# A nanobody against phosphoribosyl-ATP pyrophosphatase, mutation by mutation

The target is phosphoribosyl-ATP pyrophosphatase from Planctomycetota.

Target sequence: MPDQTARPLDALEATIRERAERPSEKSYTSRLLTGGVDAIGAKVIEEAGELVEAASEPGDAGRSHFVYEAGDLVYHTLVLLRARGVELAEVEAELAKRFGVSGITEKAKRRQAGSEQVEGEVR

Starting nanobody, numbered sequentially rather than by an antibody scheme: QLQLVESGGGLVQAGGSLRLSCTASGSTLSMGWFRQGPGKEREFVAVISGKRGYTYYVDSVKGRFTISRDNAKNTLYLQMNSLKSEDTAVYYCAADKGKSFNGKSYWGKGTRVTVSS

Modelled complex:
Amino acid sequence: MPDQTARPLDALEATIRERAERPSEKSYTSRLLTGGVDAIGAKVIEEAGELVEAASEPGDAGRSHFVYEAGDLVYHTLVLLRARGVELAEVEAELAKRFGVSGITEKAKRRQAGSEQVEGEVR
Amino acid sequence: QLQLVESGGGLVQAGGSLRLSCTASGSTLSMGWFRQGPGKEREFVAVISGKRGYTYYVDSVKGRFTISRDNAKNTLYLQMNSLKSEDTAVYYCAADKGKSFNGKSYWGKGTRVTVSS
């Protein structure tokens, strides 16, 4: 099936959304969403601890375990976002503001289109 | 297929205590308790992780309820003290096998707790 998203995180968000819209009694994602912020939050905290513990493990096995635990933390974070009605894109937009990209773009747009016309009317 | 059997429910006076048990037919990851009061949605009560034993409680039961597990017996417990009429509900055991988007969770049939004033 041609998939409009090539990114695993977008596919994961879509899967979580589907599980929220069509719950299944045997689905782990559905159980988490039934428990709400409290139950999901407990898993986020637990997985954060697992990730930190894995960061100290040596060798290739330790690296593989660390990557696995990072994926688990990201997954549970996305489930928490769903429980709060927050899209991944909102988080990305917040991060983009921190890089200053949106602020620079807004300033450029106002100088070229809006700010000059407003100032021109005053003159 | 994992099976969960709850026990220990009953009728108790306000201020009293009960201990719920849930026996799983095999090993599990996290286990927890949920409850459904009359005319209400099923709500979270408490959870305990399988590896580290981390516990988390809904605020309304903190200090009154204690979750624990015996992994050798595949048994989950909920000690409920200082019971209130608002604790009246069917209590459900839940257990996870696997996690992430392809993980499975299982539920027991429930045990009824009635707190009379």

Every structure here, and every verdict on whether a mutation strengthens, weakens or preserves binding, is computed rather than measured.

## Step 1: F101I

The binder's F101, in the CDR3 loop, rests against the target's helical residues L12 and T15, and its backbone hydrogen-bonds to R19. Changing it to isoleucine is predicted to be neutral, so the starting design remains the incumbent, the best so far.

I101 keeps L12 and the R19 bond but trades T15 for Y75, which the binder's S100 now also touches. Either hydrophobic side chain seems to suit this patch.

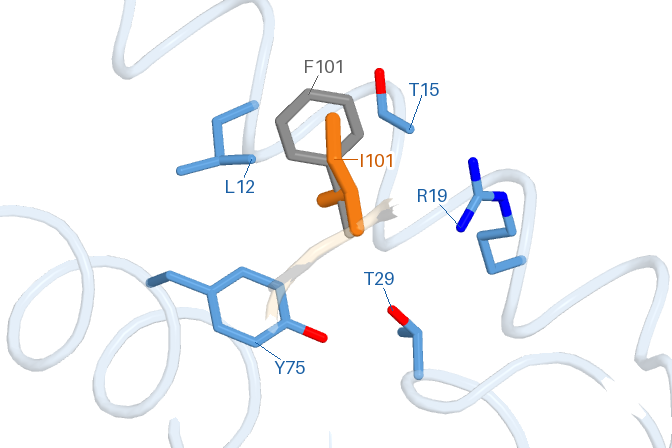
F101I, with the old side chain in gray, the new one in orange, and target residues L12, T15, R19, T29 and Y75 in blue. In every panel, a dashed line is a polar contact in that particular model; the text follows the consensus of the predictions, so the two can differ.

## Step 2: S100G

The neighbouring S100, which only grazes the target's Y28, T29, D72 and Y75, becomes glycine. The variant ranks about the same and is not kept. G100 still brushes Y28, T29 and Y75, suggesting that the serine side chain contributes little.

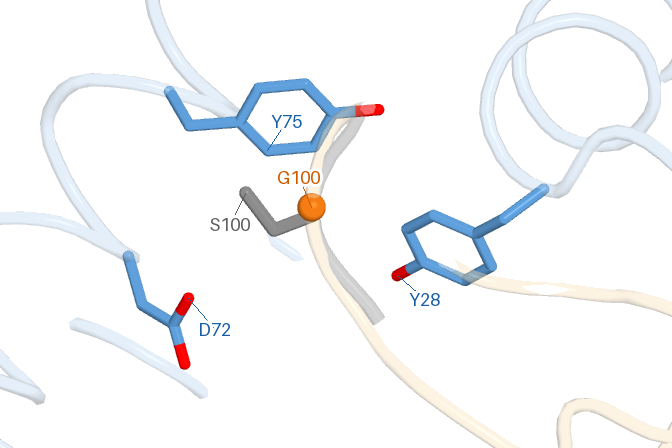
S100G near target residues Y28, D72 and Y75.

## Step 3: F101N

Asparagine replaces the binder's F101 ring, which lies against the target's L12 and T15. The design ranks worse, and the incumbent stands. No reliable pose emerges, but a small polar amide is probably a poor partner for leucine.

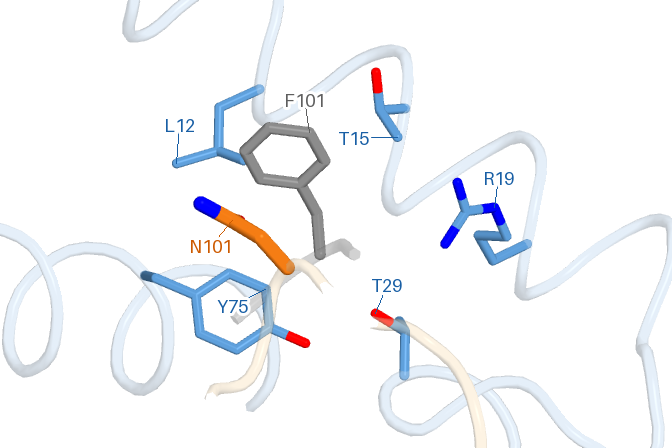
F101N laid onto the earlier design's pose, near target residues L12, T15, R19 and Y75.

## Step 4: K104L

K104 in CDR3, in marginal contact with the target's K26 and Y28, becomes leucine. This is predicted to be deleterious and is dropped. The variant cannot be placed with confidence, and the lysine's faint contacts do not explain the loss.

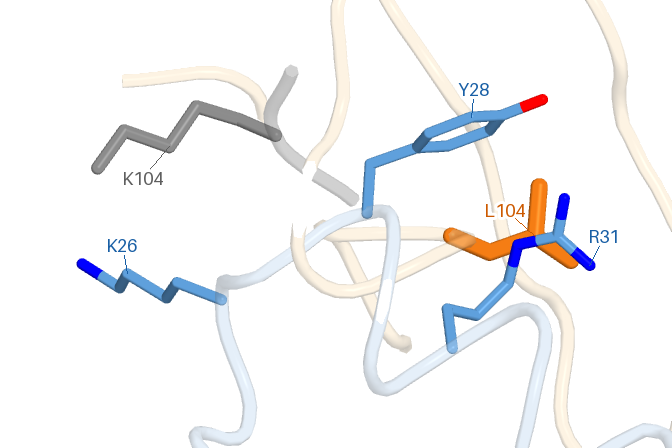
K104L overlaid on the earlier pose, with target residues K26, Y28 and R31.

## Step 5: G98L

G98, also in CDR3, just skims the target's Y28. With leucine there, the design ranks worse and is set aside. Its binding geometry is uncertain; the extra bulk may disturb the loop's own shape.

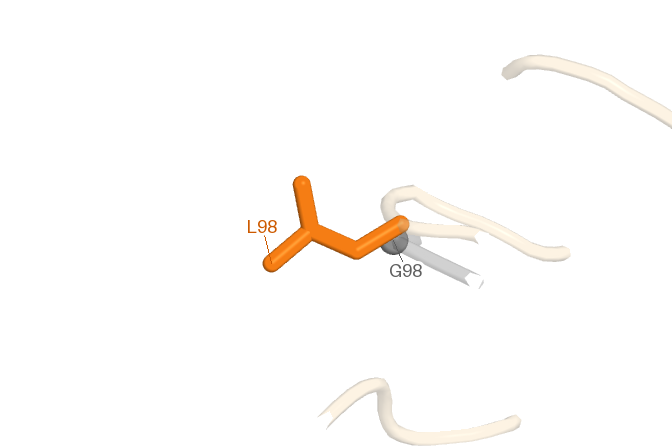
G98L, with no target residue close enough to be drawn.

## Step 6: Y56N

At the end of CDR2, Y56 lies against D38 and A42 on a target helix. Replacing it with asparagine ranks better, and this variant becomes the incumbent.

N56 still touches D38 and now hydrogen-bonds to its backbone. Nearby, the binder's S49 gains a hydrogen bond to the target's E46, and R52 settles against that same glutamate. The binder's S105 loses its hydrogen bond to the target's R31. The shorter, polar side chain plausibly lets CDR2 sit better along the helix.

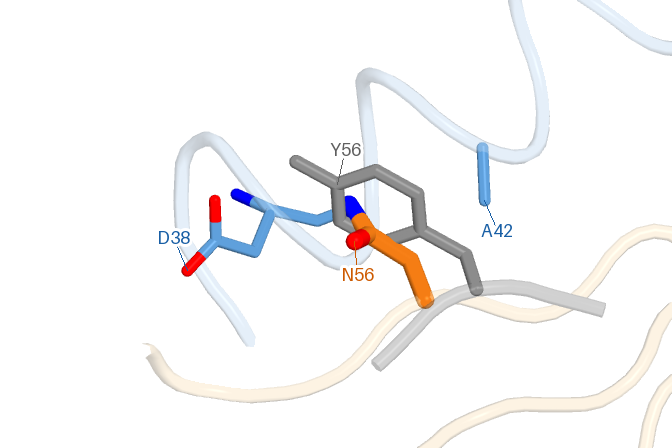
Y56N beside target residues D38 and A42.

## Step 7: D96W, G103E and S105H

D96W, G103E and S105H alter CDR3 together. In the incumbent, D96 touches the target's Y28 and forms a salt bridge with R31. G103 and S105 make backbone-to-backbone hydrogen bonds with the target's Y28 and K26 respectively, and S105 also leans on R31.

The combination ranks far worse and is discarded. It has no dependable pose. A lost salt bridge and crowding of the paired backbones are both plausible causes, but no single mutation can be blamed.

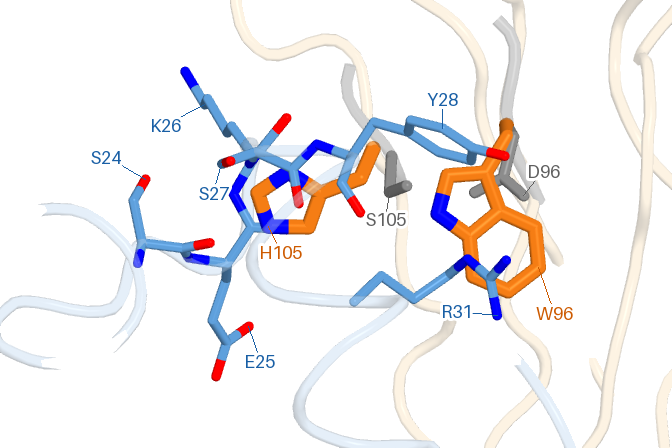
D96W and S105H laid onto the earlier pose, with target residues including K26, Y28 and R31.

## Step 8: G98S

Serine replaces the binder's G98, which scarcely reaches the target's Y28. The mutation is predicted to be strongly deleterious, leaving the incumbent in place. The modelled complex is uncertain and the contacts offer no explanation, though CDR3 may need glycine's flexibility in this particular sequence.

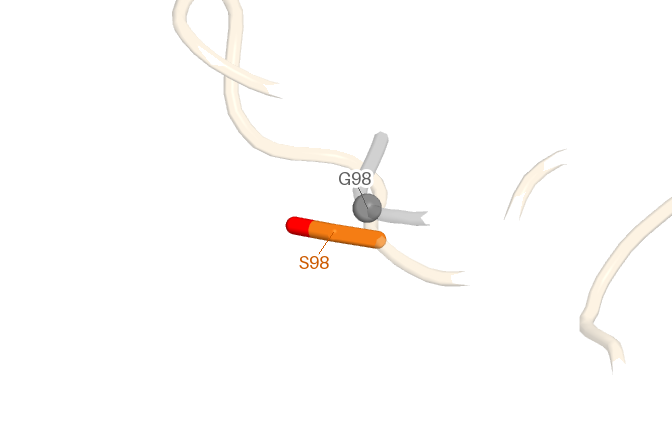
G98S, with no target residue near enough to appear.

## Step 9: Y54S

Y54 in CDR2, whose ring covers the target's helical I45 and E46, becomes serine. This ranks far worse and is not carried forward. Although no trustworthy pose results, serine is probably too small to replace the ring's broad contact with the helix.

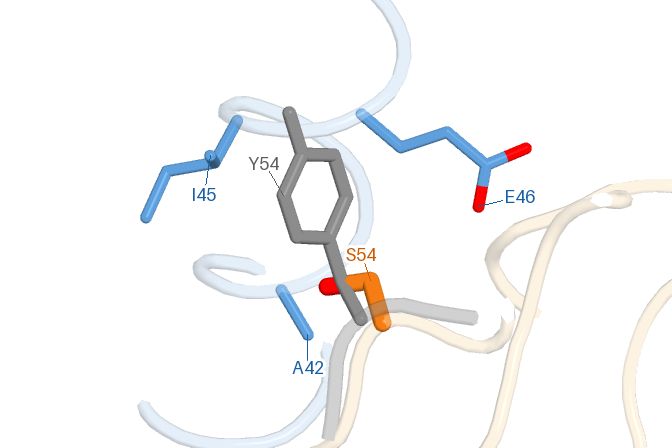
Y54S overlaid on the earlier pose, with target residues A42, I45 and E46.

## Step 10: K99R

K99 in CDR3 lies against the target's Y28 and Y68 and forms salt bridges with E47, E69 and D72. Exchanging it for arginine is predicted to be deleterious, so lysine stays.

The new contacts cannot be assigned reliably. Since the charge is preserved, shape is the likely issue: the broad guanidinium group may fit this acidic site less well than lysine's compact tip.

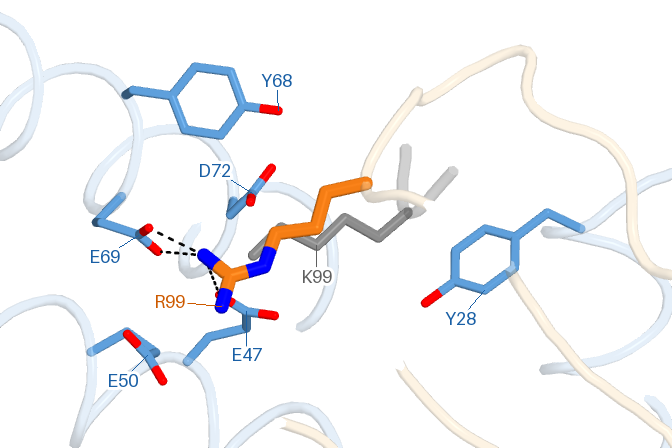
K99R among target residues including Y28, E47, Y68, E69 and D72.

## Step 11: K104Q

The binder's K104, on the fringe of the target's K26 and Y28, becomes glutamine. The ranking is essentially unchanged, and the incumbent is retained. Q104 makes the same light contacts, while the binder's S105 regains its hydrogen bond to R31. A positive charge appears unnecessary at 104.

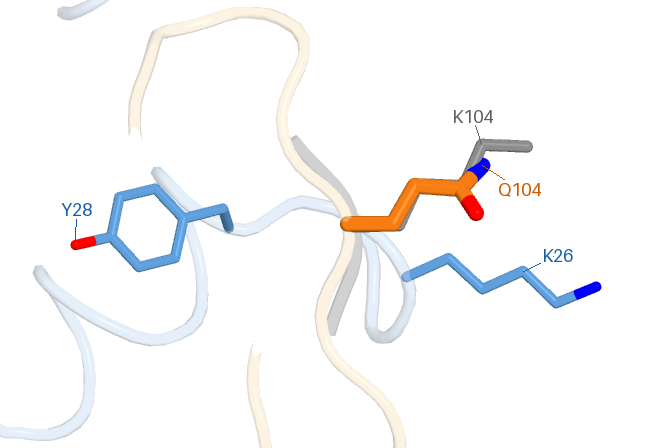
K104Q beside target residues K26 and Y28.

## Step 12: K104L

Leucine replaces the same lysine, which grazes the target's K26 and Y28, now in the design carrying N56. The variant ranks far worse and is rejected. Its placement is again uncertain. Given that glutamine is tolerated, this position probably favors a polar side chain.

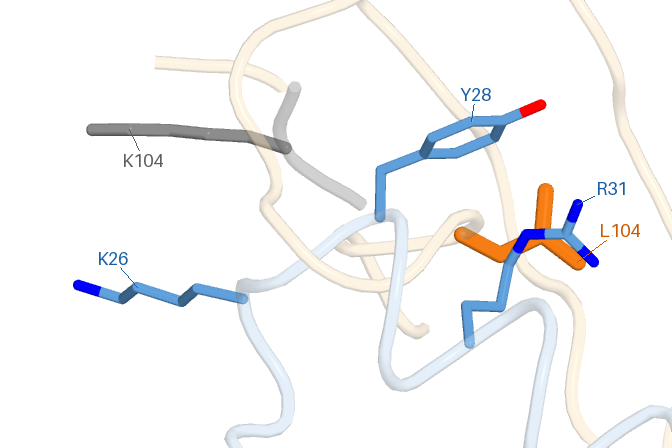
K104L laid onto the earlier pose, near target residues K26, Y28 and R31.

## Step 13: D96Y

The binder's D96, which touches the target's Y28 and pairs with R31, becomes tyrosine. The predicted effect is strongly deleterious, and aspartate is kept. No reliable complex is available, but tyrosine cannot form the salt bridge and adds bulk. Both drawbacks may also apply to tryptophan in step 7.

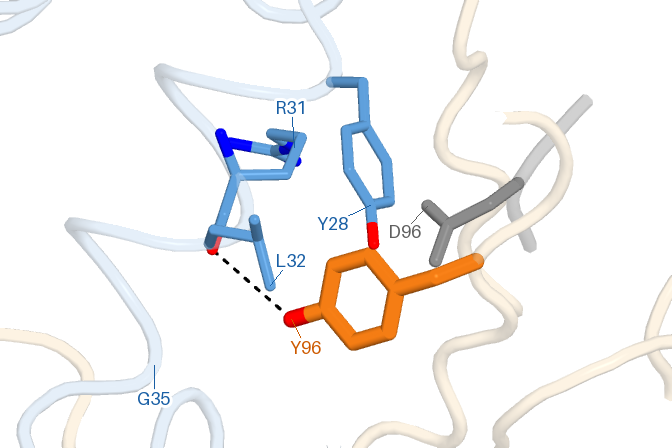
D96Y with target residues Y28, R31, L32 and G35.

## Step 14: S105D

The binder's S105 pairs its backbone with that of the target's K26 and rests on R31. With aspartate in its place, the design ranks far worse and is dropped.

The pose is unresolved. Despite the basic target residues nearby, a carboxylate may fit poorly beside the paired backbones, or repel the binder's D96, which already engages R31.

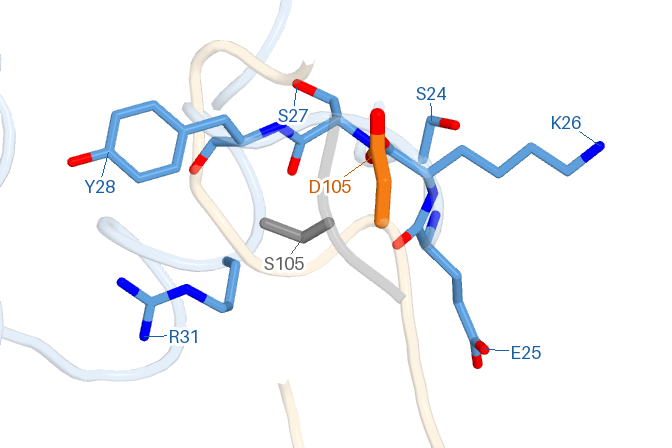
S105D overlaid on the earlier pose, with target residues S24 through Y28 and R31.

## Step 15: S30D, G98S and S100G

S30D changes a CDR1 residue that hydrogen-bonds to the target's K43. G98S and S100G change CDR3 residues that brush the target's Y28, with S100 also grazing T29 and Y75. Together they rank far better, and all three join N56 in the new incumbent.

D30 forms a salt bridge with K43, although it sits near the target's like-charged E46. S98 and G100 keep the same faint contacts. Elsewhere, the binder's Y106 meets the target's K26, and K99 comes near the like-charged K43. The binder's S49, R52 and D96 lose packing against the target's E46, G49 and R31 respectively.

The new salt bridge may help, and glycine at 100 may restore flexibility lost at 98, but neither idea is tested in isolation. G98S alone ranks far worse in step 8, so its effect evidently depends on context.

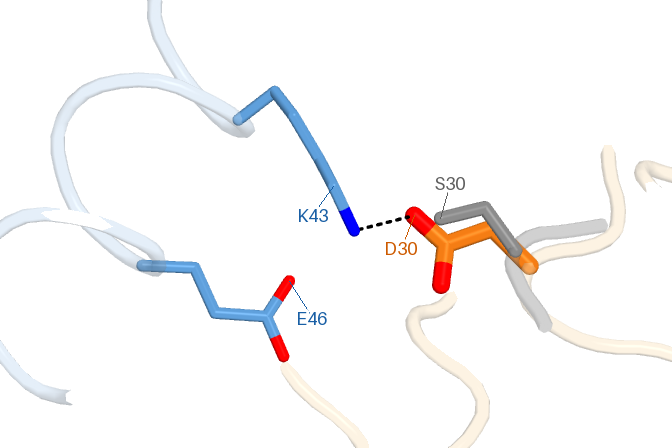
S30D beside target residues K43 and E46.

## Step 16: F101I

The binder's F101 now touches the target's L12 and Y75, with its backbone still bonded to R19. Substituting isoleucine is predicted to be beneficial, and the variant takes over as incumbent.

I101 keeps those contacts and adds T15. The same mutation is neutral in step 1, so the altered loop may now present a branched side chain more favorably.

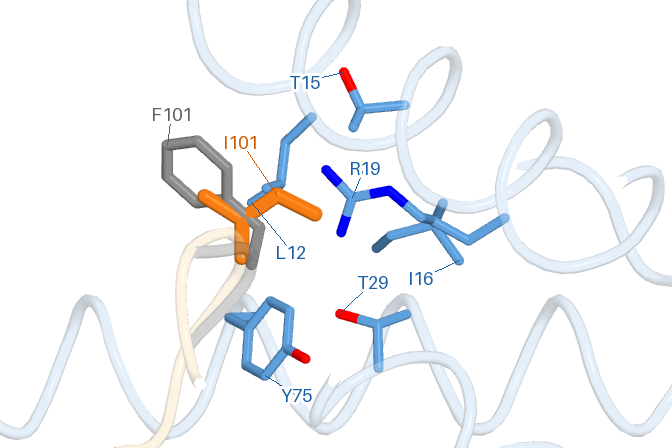
F101I among target residues including L12, T15, R19 and Y75.

## Step 17: I101Y

Tyrosine replaces the binder's I101, which spans the target's L12, T15 and Y75. This ranks worse, so isoleucine stays. Y101 retains L12, T15 and the backbone bond to R19 but loses Y75. The longer ring with its polar hydroxyl probably fits the patch less well.

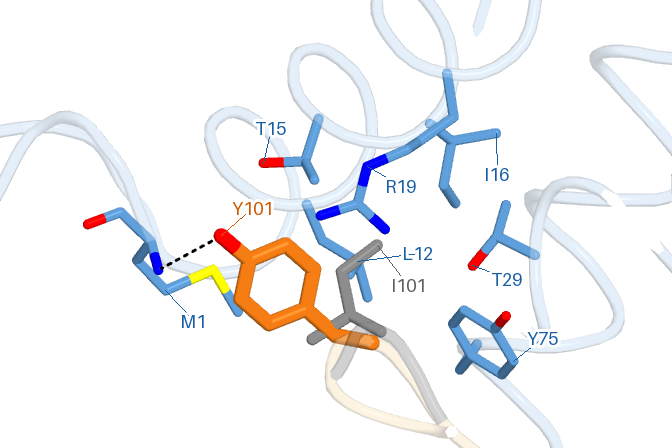
I101Y with target residues including L12, T15, R19 and Y75.

## Step 18: N56Y, I101F and G103A

N56Y and I101F restore starting residues, while G103A adds a methyl group. In the incumbent, N56 bonds to the target's D38 backbone and touches A42, I101 meets L12, T15 and Y75, and G103 pairs with the backbone of Y28. The combination is predicted to be strongly deleterious and is not adopted.

Y56 keeps A42 but loses the D38 bond, F101 preserves the contacts of isoleucine, and A103 keeps its backbone bond while pressing against Y28. The binder's A94 and Y106 lose contact with the target's R31 and K26 respectively. Steps 6 and 16 suggest that both reversions carry a cost. The methyl may also shift CDR3, but its share cannot be separated.

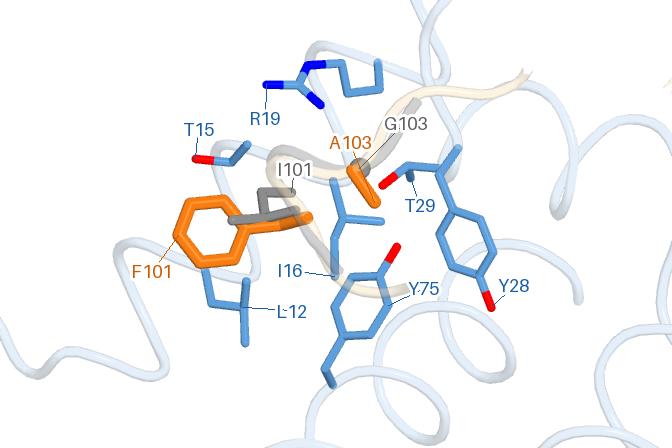
I101F and G103A with target residues including L12, T15, R19, Y28 and Y75.

## The best design

The incumbent from step 16 is the best overall. It carries S30D, Y56N, G98S, S100G and F101I, and ranks far better than the start.

Final sequence: QLQLVESGGGLVQAGGSLRLSCTASGSTLDMGWFRQGPGKEREFVAVISGKRGYTNYVDSVKGRFTISRDNAKNTLYLQMNSLKSEDTAVYYCAADKSKGINGKSYWGKGTRVTVSS

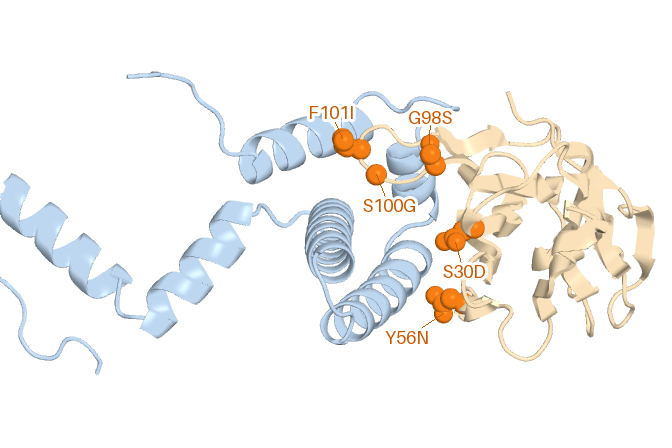
The whole final complex, with the target in pale blue, the binder in pale orange, and side chains that differ from the start as orange spheres.

## What this target wants from a binder

In CDR3, the predictions favor aspartate at 96 for the target's R31, lysine at 99 for E47 and D72, and a hydrophobic residue at 101 for L12, T15 and Y75, with isoleucine preferred in the final loop. The small residues G103 and S105 pair with the target's backbone, and position 104 appears best kept polar.

Along the target's helical surface from D38 to E53, they favor the binder's Y54 against E46 and N56 at the D38 backbone. D30 opposite K43 is supported only as part of a set with S98 and G100. In the modelled complex, the binder's K51 and R52 also pair with E50 and E53, while its framework residues F34, F44 and W107 cover the target around R31 to A39. These last positions are never varied.

The predictions argue against aromatics at 96, arginine at 99, asparagine or tyrosine at 101, leucine at 104, aspartate at 105 and serine at 54. They also disfavor replacing G98 on its own: serine there is accepted only in the company of D30 and G100.